# Side-chain swaps in a minibinder for a Bacillota AAA ATPase

The target was an AAA ATPase from Bacillota.

Target sequence: MESDLSCEICPNCGTKQIMVLEILGRSRKVHVRCQCKSEIYEQERKDERQKQQQHRLERLRSYSLMDEKFRHCTFENWNRTKENEKLYRLGKKYCDEWSRLKSENVGLLLWGPPGTGKTYLSSCIANTLLEELIPVIAISSIGILNRIKSTYGSYGQEGEVEIINSMKNAALLVLDDLGAENNTEWSQEKLYEMIDSRYRLEKPMIVTTNLSLQQLKNKLTGRDGVSRTYDRLMEMCIPVEVQDTSKRAEAGRGKTMLLRSLLQE

Starting 80-residue minibinder: MSIRQEMARETHKEVLENARLAYEEYQEAKKNGDKERMKELREIMQEKLDHYDVLAIFFGLPIDQEAYEKYMEAVLQENQ

Predicted complex (target, then binder):
């Protein structure tokens, strides 16, 4: 031991660094780690775990496809009002009950007029689950279709499969602004394929739309009059309207107040 | 009961209550002869009842037939 007699007590924490043991009838001095060095060792291990968790979180965020403007949407940043309190509580409950909701494949279909906080809520849920190291993908319906199109020129079928597989495998898929896309055979096919894959794999979705339930059903009904995609959504998702009756009567004033309350950071 | 059924049942009750509130506002607008407000509230009630129906159908929830028929009758009378 390189320590001299002055190091018998750790000068920093006061821990006795010398233990006297009897081995084979002889007393021997053995150096032991002081309390402050044990605390440093445990802190270093904790710091390494935190670095690994932060690295994993950053990878999950980069894979989330989430628009940068929504990354700061958190329940901590939520400006709670009487008008949005039920929506806040719904979002918190979804996150708090995530294990049950995942196991039962329970999603949400948030519908109602624009500017009522649907995307803000879905982003808060996504960011909360990402912080818990849960794989979440959050993308608009138009965004998903554009990404698929953009891969056709180089690795077309493989690029499309990679995007589809990512969405099949995410623990939660947030599909924003469904119904805003052009209504083509191709877009309907790709949206159905995505939704049906989630249905069969029993992986939940949160969907937002600015359409009413009837308008959404009409948009998702094929030429044969069959509403396969709409029916799949209703089987996976609990439809929740984001707006009450009195708020519609005061739509201009109420929407302005809600938007202002959600966007004030 | 599953959390799916719990959340659907809770939402279903809230939707009916919101339809009832819209119906009460409709009756007041009718008393005042406010035809533009009546039209707006009939649209609101229709959306609430559509939502109520979707929850009942896809989650197997019971319908309050007396309330449903009362609110739907108000919605359908708009064509007069």
């Amino acid at each position: 031991m390189e320590s001299d007699l002055s190091c018998e007590i750790c000068p920093n924490c006061g821990t006795k660094q010398i233990m006297v043991l009897e081995i084979l009838g002889r007393s021997r001095k053995v150096h032991v780690r002081c309390q402050c060095k044990s605390e440093i060792y445990e802190q270093e291990r904790k710091d390494e775990r935190q670095k690994q968790q932060q690295h994993r979180l950053e990878r999950l965020r980069s894979y989330s496809l989430m628009d940068e403007k929504f990354r700061h949407c958190t329940f901590e940043n939520w400006n709670r009002t009487k008008e949005n309190e039920k929506l806040y509580r719904l979002g918190k409950k979804y996150c708090d009950e995530w294990s049950r909701l995942k196991s039962e494949n329970v999603g949400l279909l948030l519908w109602g007029p624009p500017g009522t906080g649907k995307t803000y809520l879905s982003s808060c849920i996504a960011n909360t689950l990402l912080e818990e190291l849960i794989p979440v993908i959050a993308i608009s319906s138009i965004g998903i279709l554009n990404r698929i199109k953009s891969t056709y020129g180089s690795y077309g079928q493989e690029g499309e499969v990679e995007i589809i597989n990512s969405m099949k495998n995410a623990a939660l898929l947030v599909l924003d602004d469904l119904g805003a896309e052009n209504n083509t055979e191709w877009s309907q096919e790709k949206l159905y394929e995505m939704i049906d894959s989630r249905y069969r794999l029993e992986k939940p979705m949160i969907v937002t739309t600015n359409l009413s339930l009837q308008q959404l059903k009409n948009k998702l009904t094929g030429r044969d009059g069959v509403s396969r995609t709409y029916d799949r959504l209703m089987e996976m998702c609990i439809p929740v309207e984001v707006q009450d009756t009195s708020k519609r009567a005061e739509a201009g004033r109420g929407k302005t107040m809600l938007l202002r309350s959600l966007l004030q950071e | 009961m599953s959390i799916r059924q719990e959340m659907a049942r809770e939402t279903h009750k809230e939707v009916l209550e919101n339809a009832r509130l819209a119906y009460e506002e409709y009756q007041e607008a009718k008393k005042n002869g406010d035809k533009e407000r009546m039209k707006e509230l009939r649209e609101i009630m229709q959306e609430k009842l559509d939502h109520y129906d979707v929850l009942a159908i896809f989650f197997g929830l019971p319908i309050d037939q007396e309330a449903y028929e009362k609110y739907m009758e108000a919605v359908l009378q708009e064509n007069q």

Every structure and outcome here was computed, and no binding was measured.

## 1. L41R

Binder Leu41, in helix 2, had no consistent contact with the target. The mutant scored below the starting design, which served as the reference, and it could not be placed on the target with confidence. Lost contacts don't explain this, though arginine may have disturbed the binder's own packing.

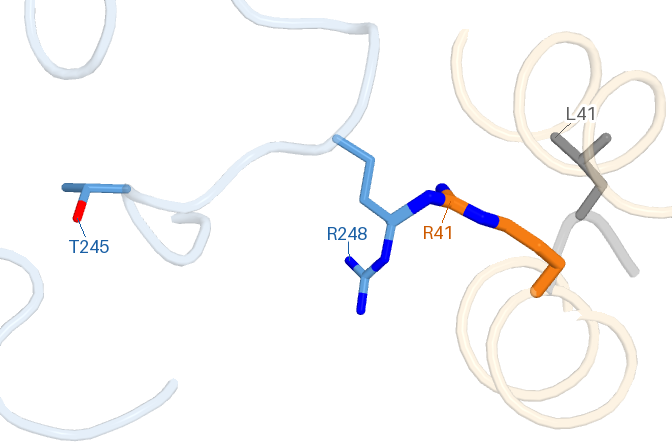
L41R with target Thr245 and Arg248, showing the old side chain in gray, the new one in orange and target residues in blue. Only one of the repeated predictions is pictured each time, with dashes for its possible hydrogen bonds; the discussion ignores those that don't recur across predictions.

## 2. E6V

In helix 1, binder Glu6 formed a salt bridge with target Arg100. Valine here scored far below the reference and left the docking uncertain. The swap probably cost two things: the negative charge that paired with Arg100, and some helix stability, since β-branched valine suits a helix less well than glutamate.

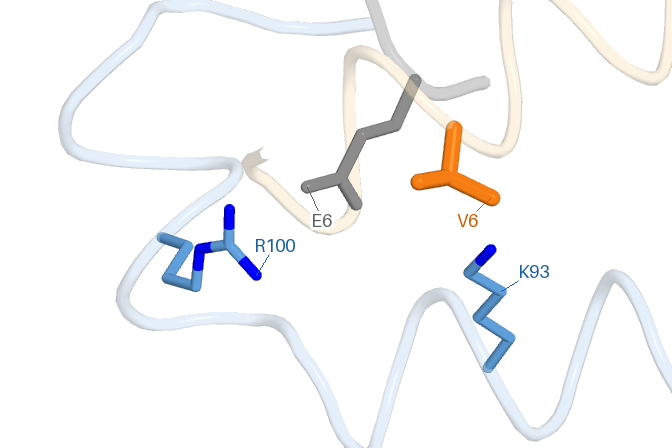
E6V with target Lys93 and Arg100.

## 3. E40S

Binder Glu40, in helix 2, only grazed target Arg248 and Ala249. With serine, the design scored below the reference, and no reliable binding mode emerged. Glutamate may have offered a longer-range attraction to Arg248, or simply supported the helix better.

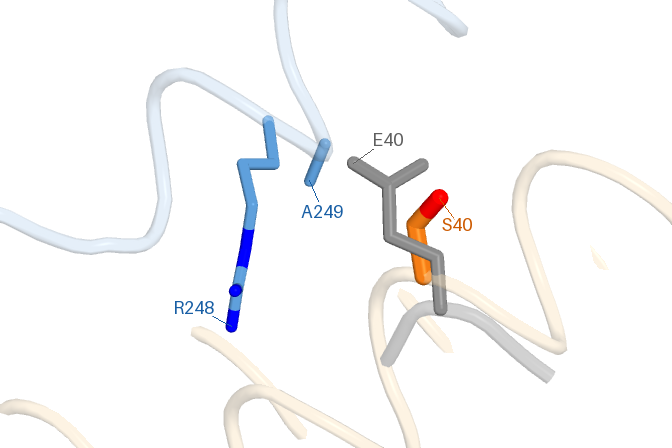
E40S with target Arg248 and Ala249.

## 4. I3V

Near the start of helix 1, binder Ile3 lay against target Glu97, Arg100, Leu101 and Glu104, with a backbone hydrogen bond to Glu104. The swap scored far below the reference, with no trustworthy pose. Valine is just one carbon smaller, which suggests that this helical patch needed isoleucine's full reach. Charged residues can contribute to such a patch through the nonpolar stems of their side chains.

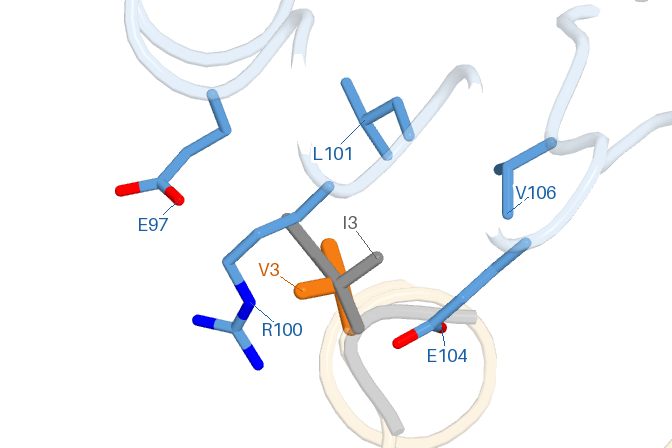
I3V with target Glu97, Arg100, Leu101 and Glu104.

## 5. R4H

Binder Arg4, in helix 1, rested on target Val106 and hydrogen-bonded to the backbone of target Glu235, while its own backbone bonded to target Glu104. The histidine mutant scored far below the reference, and its placement was unresolved. Shorter, stiffer and mostly neutral, histidine probably could not cover Val106 and also reach the Glu235 backbone.

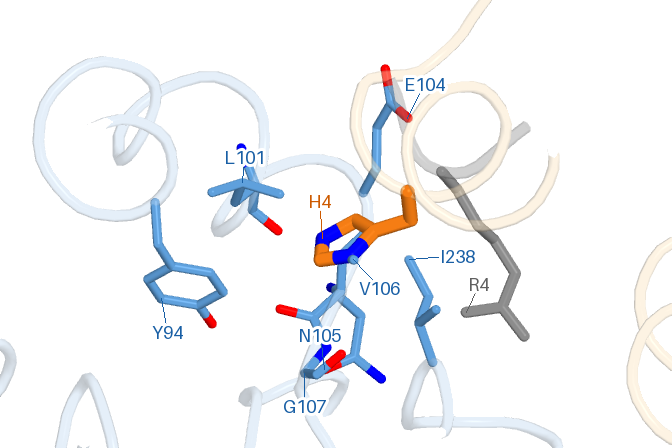
R4H with target Leu101, Glu104, Val106 and Ile238.

## 6. L55F

In helix 2, binder Leu55 sat against Pro239 in a target strand. Phenylalanine scored far below the reference and gave no dependable model of the complex. Both side chains are hydrophobic, so shape was the likely problem: a rigid ring may not fit where leucine did.

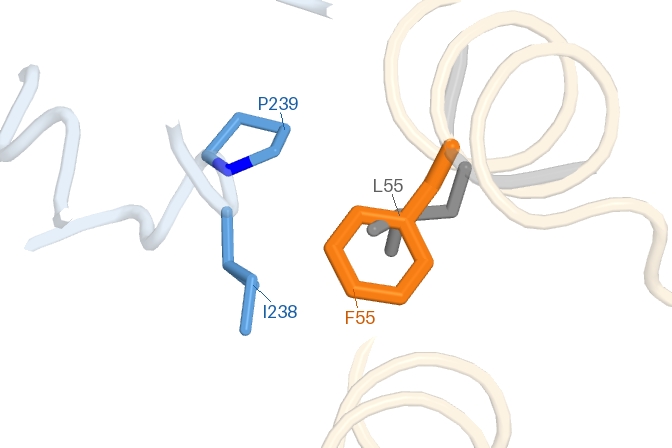
L55F with target Ile238 and Pro239.

## 7. V54Y

Binder Val54, also in helix 2, nestled against target Leu213 and Met234. This mutant scored far below the reference and lacked a convincing pose. Tyrosine plausibly overfilled a small hydrophobic site, and its hydroxyl would be costly to bury without a partner.

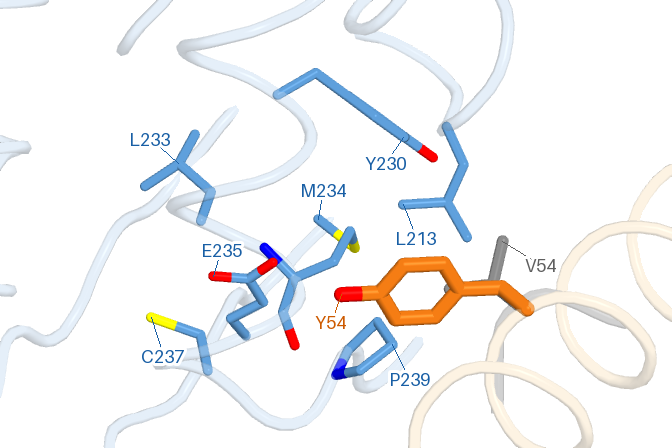
V54Y with target Leu213, Tyr230, Met234 and Pro239.

## 8. E47W

Binder Glu47, in helix 2, made a salt bridge with target Arg248 but also lay near the like charge of target Glu241. Tryptophan scored below the reference, and its contacts could not be assigned reliably. Any relief from repulsion was apparently outweighed by the lost salt bridge or the bulk of the indole ring.

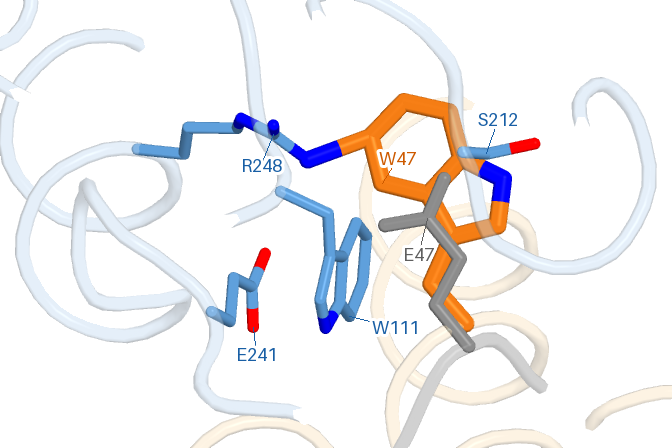
E47W with target Trp111, Glu241 and Arg248.

## 9. A8S

In helix 1, binder Ala8 just brushed target Ile238. The serine mutant scored above the starting design and became the reference. Ser8 touched Ile238 just as lightly, while neighboring binder Met7 gained packing against target Lys93. Serine showed no new hydrogen bond to the target, so the benefit may have come from a small shift in how the helix sat.

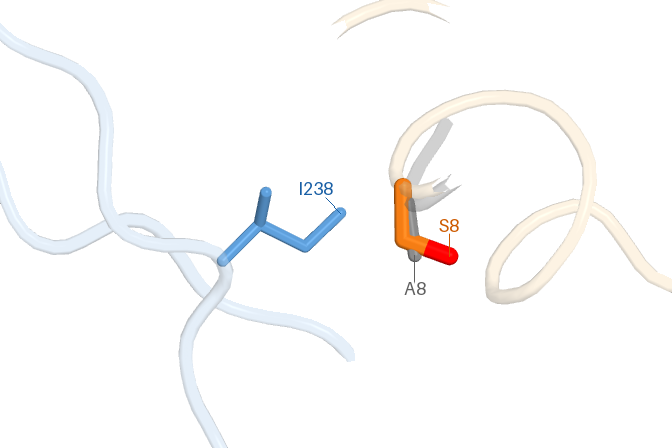
A8S with target Ile238.

## 10. S8M

The next swap replaced binder Ser8, with its glancing contact to target Ile238, by methionine. It scored far below the A8S reference, and the binder's position became uncertain. Since alanine and serine were both accommodated, the gap here was probably too narrow for a long side chain, even a hydrophobic one facing isoleucine.

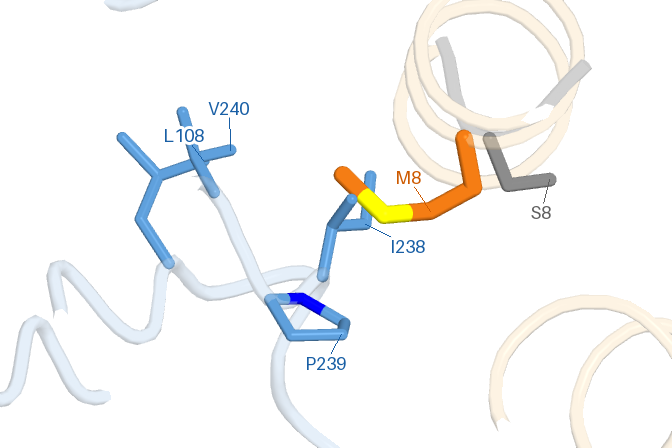
S8M with target Leu108, Ile238, Pro239 and Val240.

## 11. I3Q

With Ser8 retained, glutamine replaced binder Ile3, which leaned on target Leu101 and its charged neighbors. The result scored far below the reference, without a credible docked structure. Glutamine's amide might seem suited to those charges, but this result and I3V together suggest that nonpolar packing of a particular size and shape mattered more.

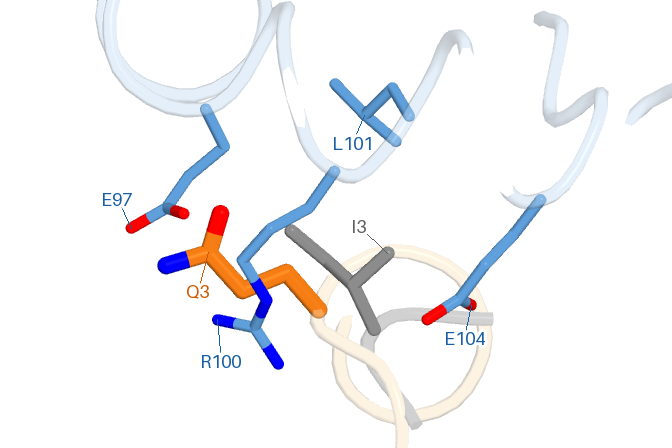
I3Q with target Glu97, Arg100, Leu101 and Glu104.

## 12. I57R

Binder Ile57, in helix 2, made no lasting contact with the target. Arginine scored above the reference, so A8S+I57R was carried forward. Arg57 ended up near target Lys217, a pairing of like charges that does not explain the gain. Elsewhere, binder Ser8 now packed against target Ile238, and binder Glu14 gained a salt bridge with target Lys86. The benefit may therefore have been indirect, through better seating of helix 1.

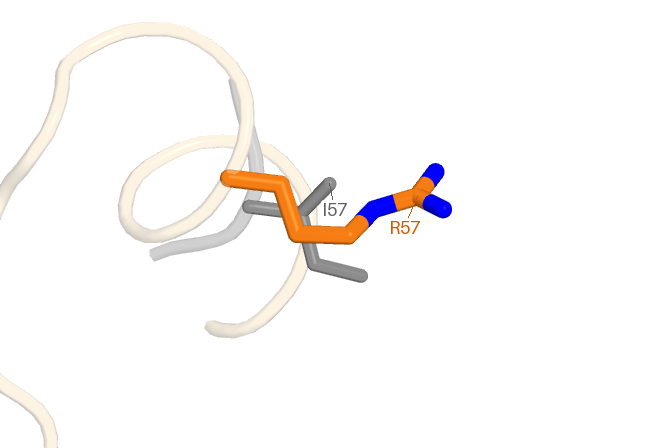
I57R, with no target residue near enough to be drawn.

## 13. T11V

Binder Thr11, in helix 1, made only faint contact with target Pro239 and Val240. This swap scored far above the reference and was kept alongside A8S+I57R. Val11 packed against target Ile238 and Val240, while binder Met7 lost its packing with Ile238. Valine has nearly threonine's shape, with a methyl in place of the hydroxyl. It likely matched the hydrophobic strand without adding bulk or burying a polar group.

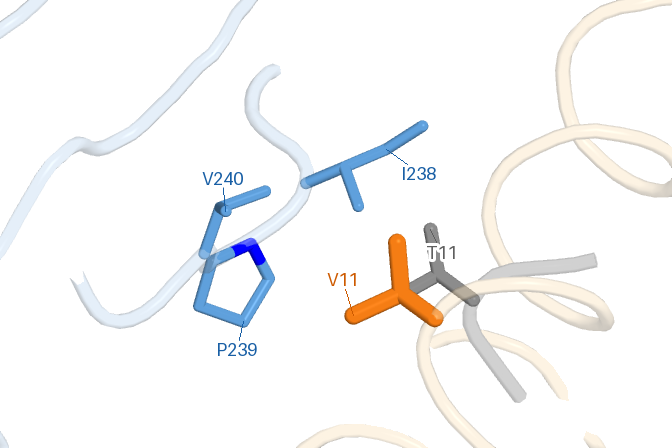
T11V with target Ile238, Pro239 and Val240.

## 14. N18D

Farther along helix 1, binder Asn18 had no regular partner on the target. Aspartate scored about level with the reference and was not kept. Asp18 found no partner either, so the added charge presumably had little to act on.

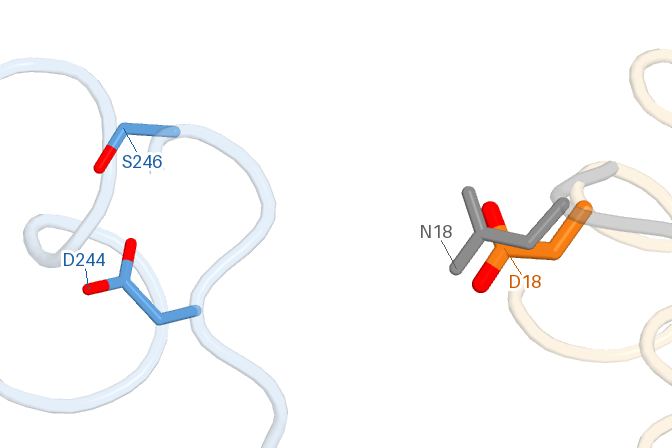
N18D with target Asp244 and Ser246.

## The resulting design

The best design was A8S+T11V+I57R, which scored far above the start and had a confidently predicted interface.

Final sequence: MSIRQEMSREVHKEVLENARLAYEEYQEAKKNGDKERMKELREIMQEKLDHYDVLARFFGLPIDQEAYEKYMEAVLQENQ

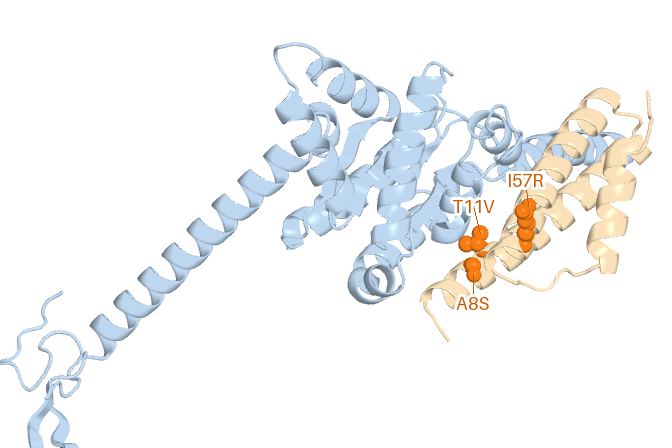
The whole final complex, with the target in pale blue, the binder in pale orange and the A8S+T11V+I57R side chains as orange spheres.

## What this target wants from a binder

The predictions favored closely fitted, mostly nonpolar packing over the target strand from Ile238 to Val240. Binder Val11, Leu55 and Phe59 covered it, with a small residue at position 8, where serine did best. Binder His51 hydrogen-bonded to the backbone of target Pro239 and also touched target Trp111 and Leu213. Next door, binder Val54 and Phe58 covered target Met234. His51 and the two phenylalanines were never swapped, so their importance rests on modelled contacts alone.

Around the target helix bearing Arg100 and Glu104, the models preferred binder Ile3 for packing, a long hydrogen-bond donor at Arg4 and an acid at Glu6. Salt bridges bordered the final interface, linking binder Glu6 to target Lys93 and Arg100, binder Glu14 to target Lys86, and binder Lys48 to target Glu241. Arginine was favored over isoleucine at binder position 57, for no clear local reason.

On the binder, the predictions argued against extra bulk at positions 8, 47, 54 and 55, a smaller or polar residue at 3, and giving up the charged side chains at 4 and 6. Even Glu40 and Leu41, with little or no target contact, scored above the replacements tried.